The target is the RQC P-site tRNA stabilizing factor from Bacillota, or possibly one domain of it. The site spans a basic and hydrophobic loop near its N-terminus, neighbouring strands and helices, and an acidic C-terminal stretch.

Target sequence: MRLDKYLKTARILKRREAAKELALQSRIWINDRIAKPSSEVHIGDQIRIRFGYRLLEIQVMDIQKQVSKQNAQTLFEVIKEEKIDEED

Starting nanobody: EVQLQASGGGLVQAGGSLRLSCAASRSISDFIVTGWYRQAPGKQRELVASIAGRGRTNYPDSVKGRFAISRDNAENTVYLQMNSLKPEDTAVYYCNTLEDLLNSFWGQGTQVTVSS

Computed backbone of the complex, before any changes:
């Protein structure tokens, strides 16, 4: 599944275009490598996302084409959250 | 919109304990993470604890082993148990929730003052 679609399906971002924009700005890593919107996501992948002054690290637990809002949290595990200095 | 009500602050002697509460207007399992931040005068706001939607917790080294975050999904409430308090823990404590990466919400602060 494309990274941009996965992030929307998991409700990490509300819009697929927002996920695409973050990836194009080199703000998303899959397994420590800079990702593209079209990068393929696999179960067990580590995804790090820089957004504003925060960094979120998740592990991909499952991949489904559609999930309910209630079940979206089952698609990933939050590993770490950090606050980043504003100058970064 | 999400409304967060933080409470439980106060004055305590060093070595003492306090428990903070953050009541949410929606189910806290709907959020990616909910966390506690603190801000001392003249300093930036810093993370002191977080709990993810599935229950995983995270702490910076400065509070690890002394602070414990927990939640009650039935009450839509997140707690911060603060033990072995030190004067450097004196700050205004805020709860924050992350609905998605572009939508986060802050509660009002609650003052914690730790006297030596």

Residues are numbered sequentially along each chain, without an antibody scheme. All structures and effects on binding here were computed, and only experiments could confirm them.

In the starting model, CDR3 lay against the target's Ile12, Leu13, Lys14, Ile49 and Phe51, while CDR2 followed the strand from Glu77 to Glu81. CDR1 touched Ile12, Lys69, Phe76 and Val78, and framework Tyr37 hydrogen-bonded to the target's Arg54 and Glu81. This nanobody was the initial baseline, meaning the best design so far, on which each new design was built and judged.

L98P/S104T, in CDR3, was predicted to destabilize the complex severely. Leu98 had packed against the target's Phe51, and Ser104 had grazed its Arg54. The variant could not be placed reliably on the target. Proline may have distorted the loop, although the two swaps could not be separated.

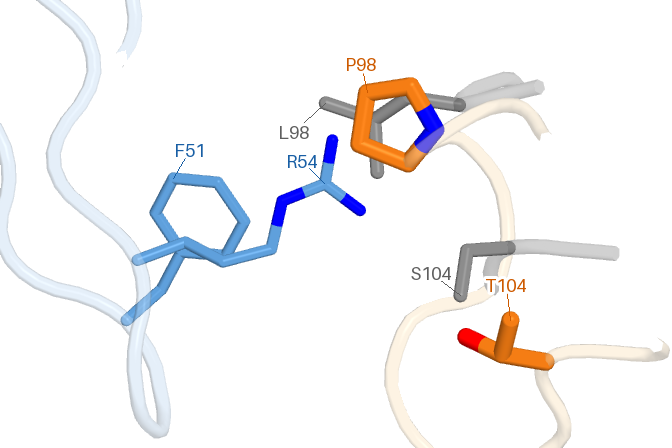
L98P/S104T laid onto the earlier pose near target Phe51 and Arg54, with old side chains gray, new ones orange and target residues blue. Throughout, dashed lines are the polar contacts of just the one model drawn; the text follows the consensus of the predictions, so the two can differ.

R26W/S50N was predicted to destabilize the complex. In CDR1, tryptophan removed the like-charge pairing of Arg26 with the target's Lys69 but found no lasting contact. In CDR2, Asn50 hydrogen-bonded to the target's Glu81, which serine had only brushed. Both changes looked helpful, so the contacts did not explain the loss.

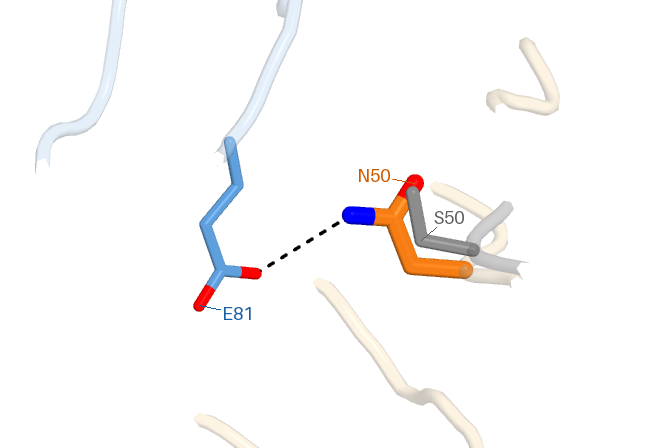
S50N beside the target's Glu81.

For G53D, in CDR2, the prediction was a less stable complex. Aspartate packed against the target's Gln73, which glycine had hardly reached, and the binder's Arg56 gained a salt bridge to Glu77. However, the binder's Arg54 lost its packing on Gln73, and Ile32 lost Ile12. The added side chain may have displaced better contacts.

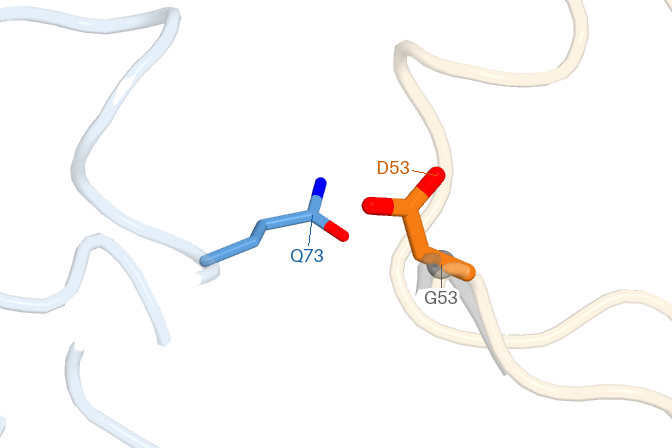
G53D beside the target's Gln73.

R26D/N96Y left predicted stability about the same. Asp26 removed the repulsion with the target's Lys69 without forming a steady contact. In CDR3, Asn96 had hydrogen-bonded to the target's Arg54, whereas tyrosine bonded to and packed against Glu81. Leu101 also reached the target's Leu56, but the exchange brought no net gain.

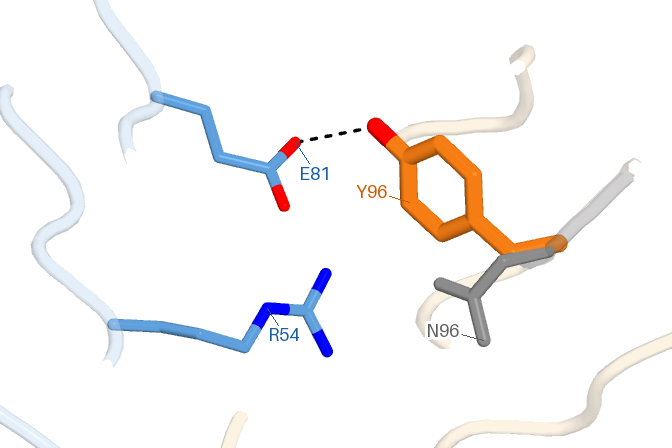
N96Y with the target's Arg54 and Glu81.

The CDR2 swap R54I was predicted to destabilize the complex. The binder's arginine had packed on the target's Gln73 and formed a salt bridge with Glu77, while isoleucine merely skimmed Thr74. The binder's Arg56 took up a bridge to Glu77 but lost its packing on Ile79. Position 54 apparently benefited from both length and positive charge.

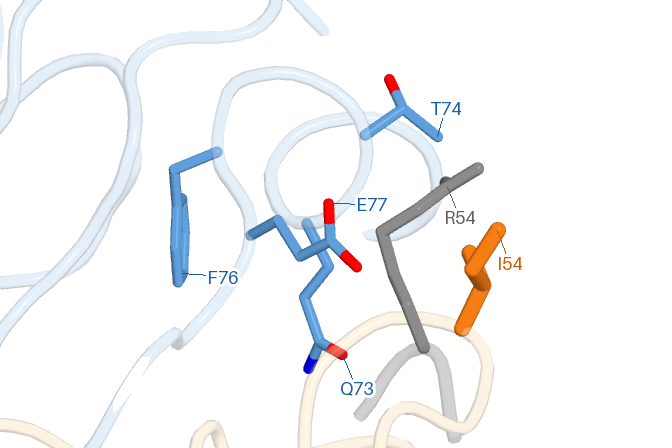
R54I among the target's Gln73, Thr74, Phe76 and Glu77.

With L101M/L102Y, in CDR3, the modelled complex became less stable. Leu101 had made a backbone hydrogen bond with the target's Ile12 and packed among Ile12, Leu13, Ile49 and Phe51. Methionine kept all this and reached the target's Arg54 and Leu56, while Tyr102 added Ala18 and Phe51 to leucine's contact with Leu13. Yet Leu98 lost Phe51, and Tyr37 lost its bond to the target's Arg54, suggesting that the larger pair crowded out useful interactions.

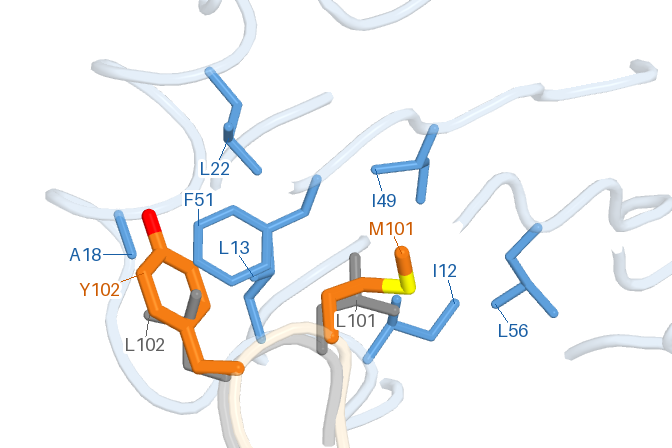
L101M/L102Y against target residues including Ile12, Leu13, Ala18, Phe51 and Leu56.

L98K was predicted to destabilize the complex greatly. Lysine still packed on the target's Phe51 and formed a salt bridge with Glu81, but it brought positive charge close to the target's Arg54. Asn96 lost its bond to that arginine, and Asp100 its bridge to Lys14. A cation seemed poorly suited to the spot that leucine had filled.

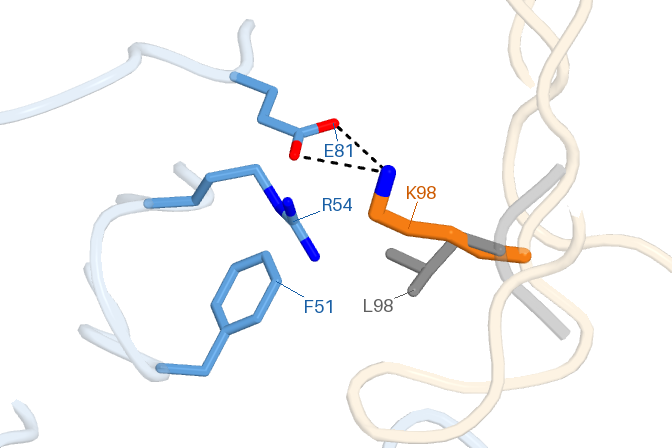
L98K with the target's Phe51, Arg54 and Glu81.

N103L, in CDR3, made little difference to predicted stability. Asparagine and leucine alike sat at the fringe of the target's Lys14. Asp100 lost its salt bridge to Lys14 and gained packing on Leu13, so that particular bridge appeared replaceable.

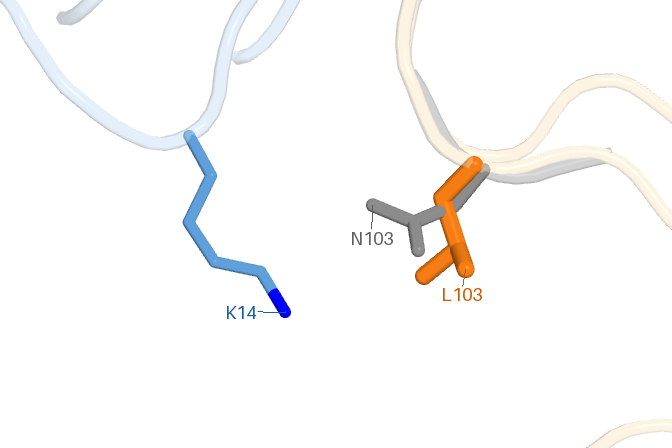
N103L near the target's Lys14.

D100G/L101R was predicted to destabilize the complex drastically, and no dependable binding pose emerged. Glycine removed the side chain that had paired with the target's Lys14, while arginine put a charge where Leu101 had met hydrophobic residues. Either could have contributed.

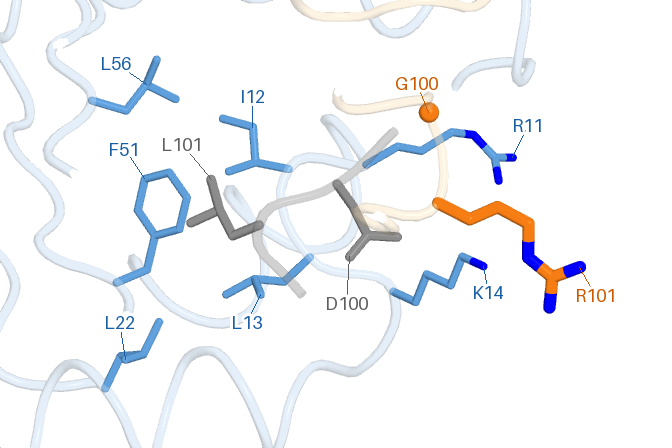
D100G/L101R laid onto the earlier pose near the target's Ile12, Leu13, Lys14 and Phe51.

L98V brought a large drop in predicted stability. Valine no longer packed on the target's Phe51 and only grazed its Arg54 and Glu81, while Tyr37 lost its bond to that arginine. Taken with the lysine result, this suggested that position 98 needed leucine's reach as well as its nonpolar character.

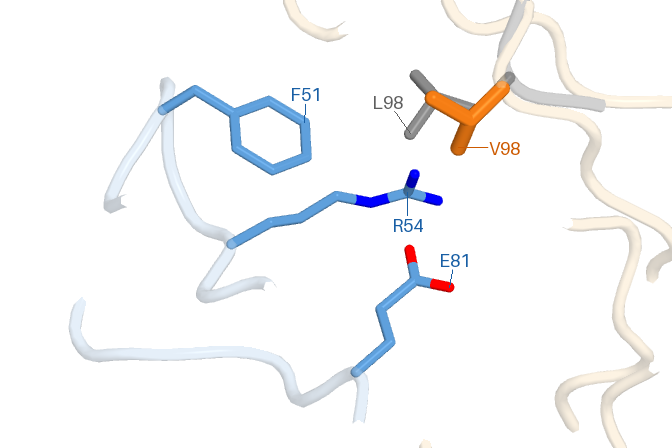
L98V with the target's Phe51, Arg54 and Glu81.

L101K/S104N was predicted to destabilize the complex sharply, leaving its geometry uncertain. Ser104 had been marginal to the interface, whereas Leu101 had filled the target's hydrophobic patch. Burying lysine there was the likelier problem, though it was not tested alone.

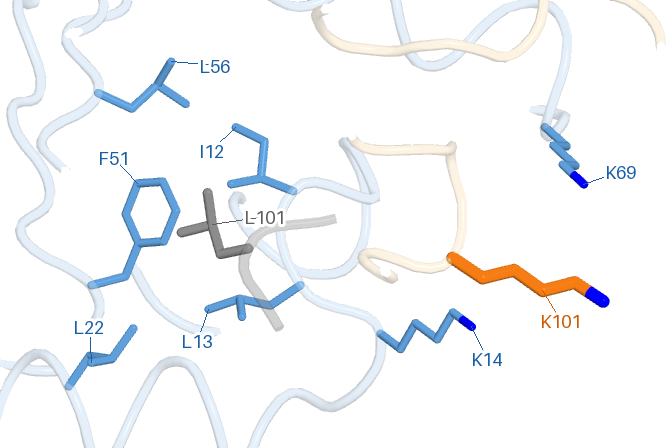
L101K laid onto the earlier pose near the target's Ile12, Leu13, Lys14, Phe51 and Leu56.

After R56N, in CDR2, predicted stability was essentially unchanged. Asparagine kept arginine's packing on the target's Glu77 and its hydrogen bond to the Val78 backbone, but gave up the contacts with Ile79. A shorter, neutral polar residue seemed sufficient along this strand.

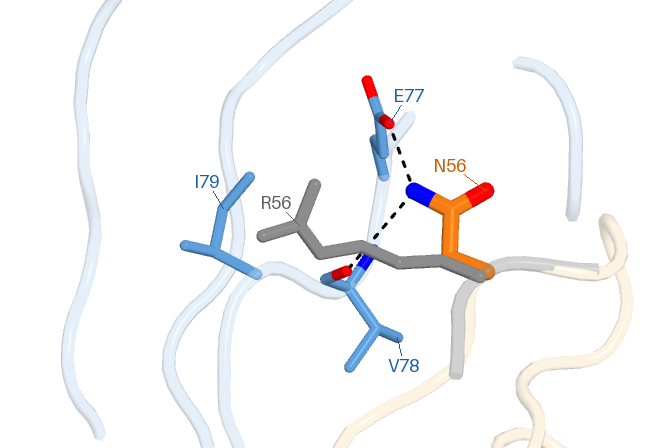
R56N alongside the target's Glu77, Val78 and Ile79.

D100S/L101P was predicted to destabilize the complex heavily, and the model settled on no trustworthy arrangement. Serine lacked aspartate's charge for the target's Lys14. Proline lacked both leucine's reach and a backbone NH, so it may have disrupted the packing and backbone pairing at Ile12.

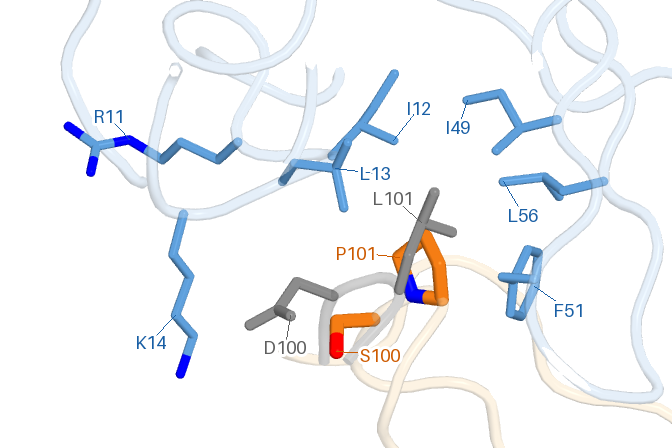
D100S/L101P near the target's Ile12, Leu13, Lys14, Ile49 and Phe51.

The CDR3 swap E99G was predicted to destabilize the complex markedly. Glu99 had formed a salt bridge with the target's Lys14, and without it the nanobody had no well-defined pose. The lost charge could have been responsible, as could the extra flexibility that glycine gave the loop.

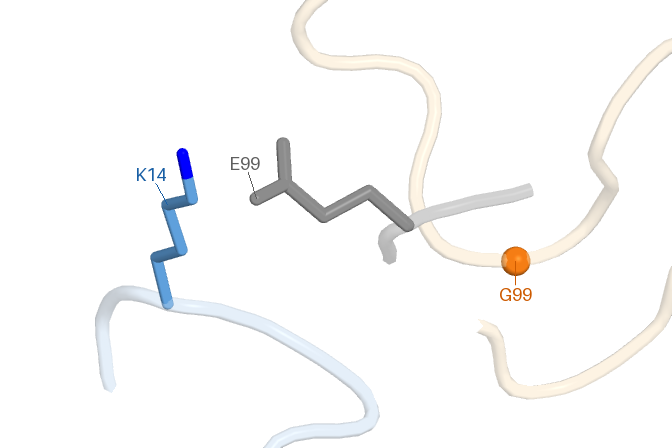
E99G laid onto the earlier pose beside the target's Lys14.

V33T, in CDR1, was predicted to stabilize the complex. Threonine kept valine's packing on the target's Val78 and added packing and a hydrogen bond with Glu81. Framework Gln44 also reached the target's Asp85. Trading a methyl for a hydroxyl preserved the shape and apparently suited this boundary between nonpolar and acidic surface. This design became the baseline.

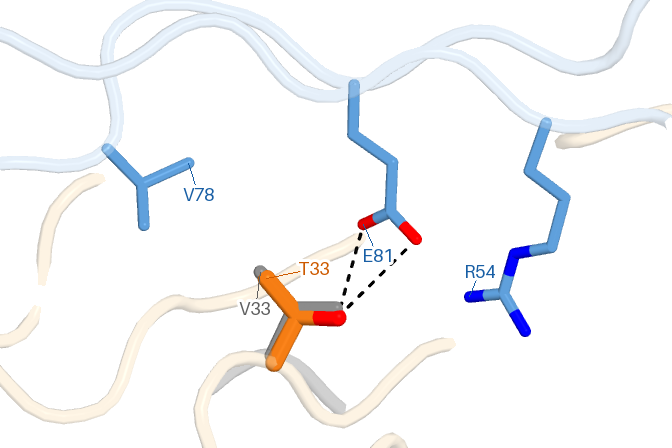
V33T with the target's Arg54, Val78 and Glu81.

On that background, L101W was predicted to destabilize the complex profoundly, with no reliable pose remaining. As a lone swap, it showed that hydrophobicity was not enough at position 101. The rigid indole was probably too bulky for the space leucine had occupied among the target's Ile12, Leu13, Ile49 and Phe51.

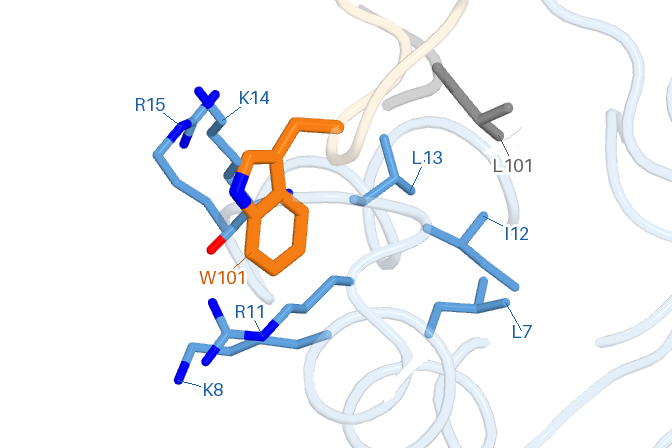
L101W laid onto the earlier pose near the target's Arg11, Ile12, Leu13 and Lys14.

S29A/S50T was predicted to stabilize the complex. In CDR1, Ala29 gave up serine's faint contact with the target's Gln73. Ser50 had hydrogen-bonded to the target's Glu81 in the baseline, and threonine packed against it instead. Asn58 gained contacts with Ile79 and Lys80, and Leu101 with Leu56, although Asp30, Ile32 and Thr33 each lost some packing. The interface may have settled more snugly, but neither swap could be credited alone. Both joined V33T in the baseline.

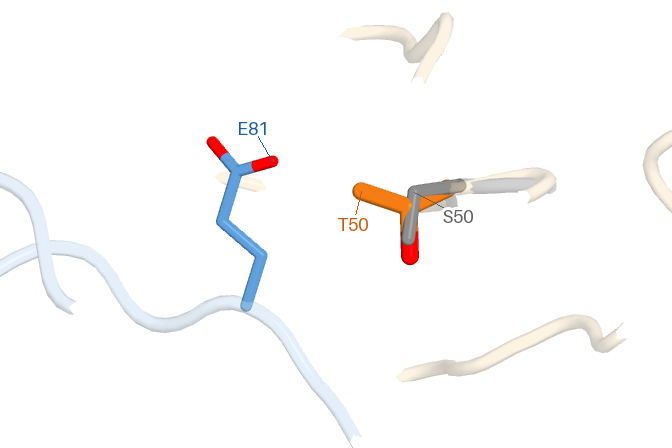
S50T beside the target's Glu81.

G53S/L101P was predicted to destabilize the complex substantially. The pose shifted, and Pro101 only brushed the target's Arg11, having lost leucine's hydrophobic contacts and backbone bond to Ile12. Ser53 made no steady contact, the binder's Arg54 left Gln73 and Glu77, and Asp100 stopped packing on Lys14. Proline was the more plausible cause, though serine may have contributed.

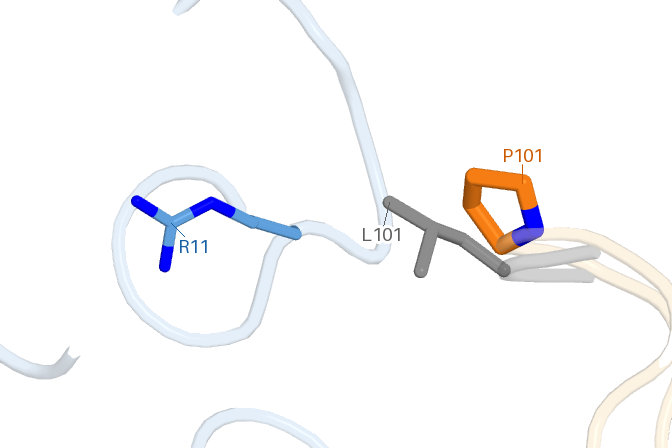
L101P near the target's Arg11, with the old binder laid onto the new pose.

The best design overall carried S29A/V33T/S50T. It had a confidently modelled interface and was predicted to form a far more stable complex than the starting nanobody.

Final sequence: EVQLQASGGGLVQAGGSLRLSCAASRSIADFITTGWYRQAPGKQRELVATIAGRGRTNYPDSVKGRFAISRDNAENTVYLQMNSLKPEDTAVYYCNTLEDLLNSFWGQGTQVTVSS

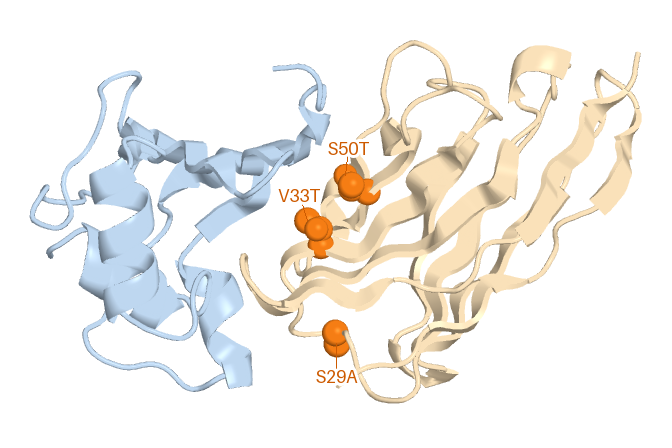
The final complex, with the target pale blue, the binder pale orange and the side chains that differ from the start as orange spheres.

For this target, the predictions favored a CDR3 anchored by leucines. Leu101 fitted among the target's Ile12, Leu13, Ile49, Phe51 and Leu56 while pairing with the Ile12 backbone, and Leu98 covered Phe51. Every design that replaced either fared worse, which argued against charge or proline at both, a shorter side chain at 98 and a bulky ring at 101. Beside them, the target's Lys14 was best met by acidic residues, with the clearest evidence for Glu99.

Along the target's C-terminal strand, the predictions favored threonine at binder position 33, packing on Val78 and bonding to Glu81, and threonine at 50 when paired with Ala29. They also favored keeping the binder's Arg54 opposite Glu77 and glycine at 53, whereas positions 56 and 103 tolerated the replacements tried. Larger side chains that added contacts brought no predicted benefit, and the gains came from small changes that left the CDR3 anchor intact.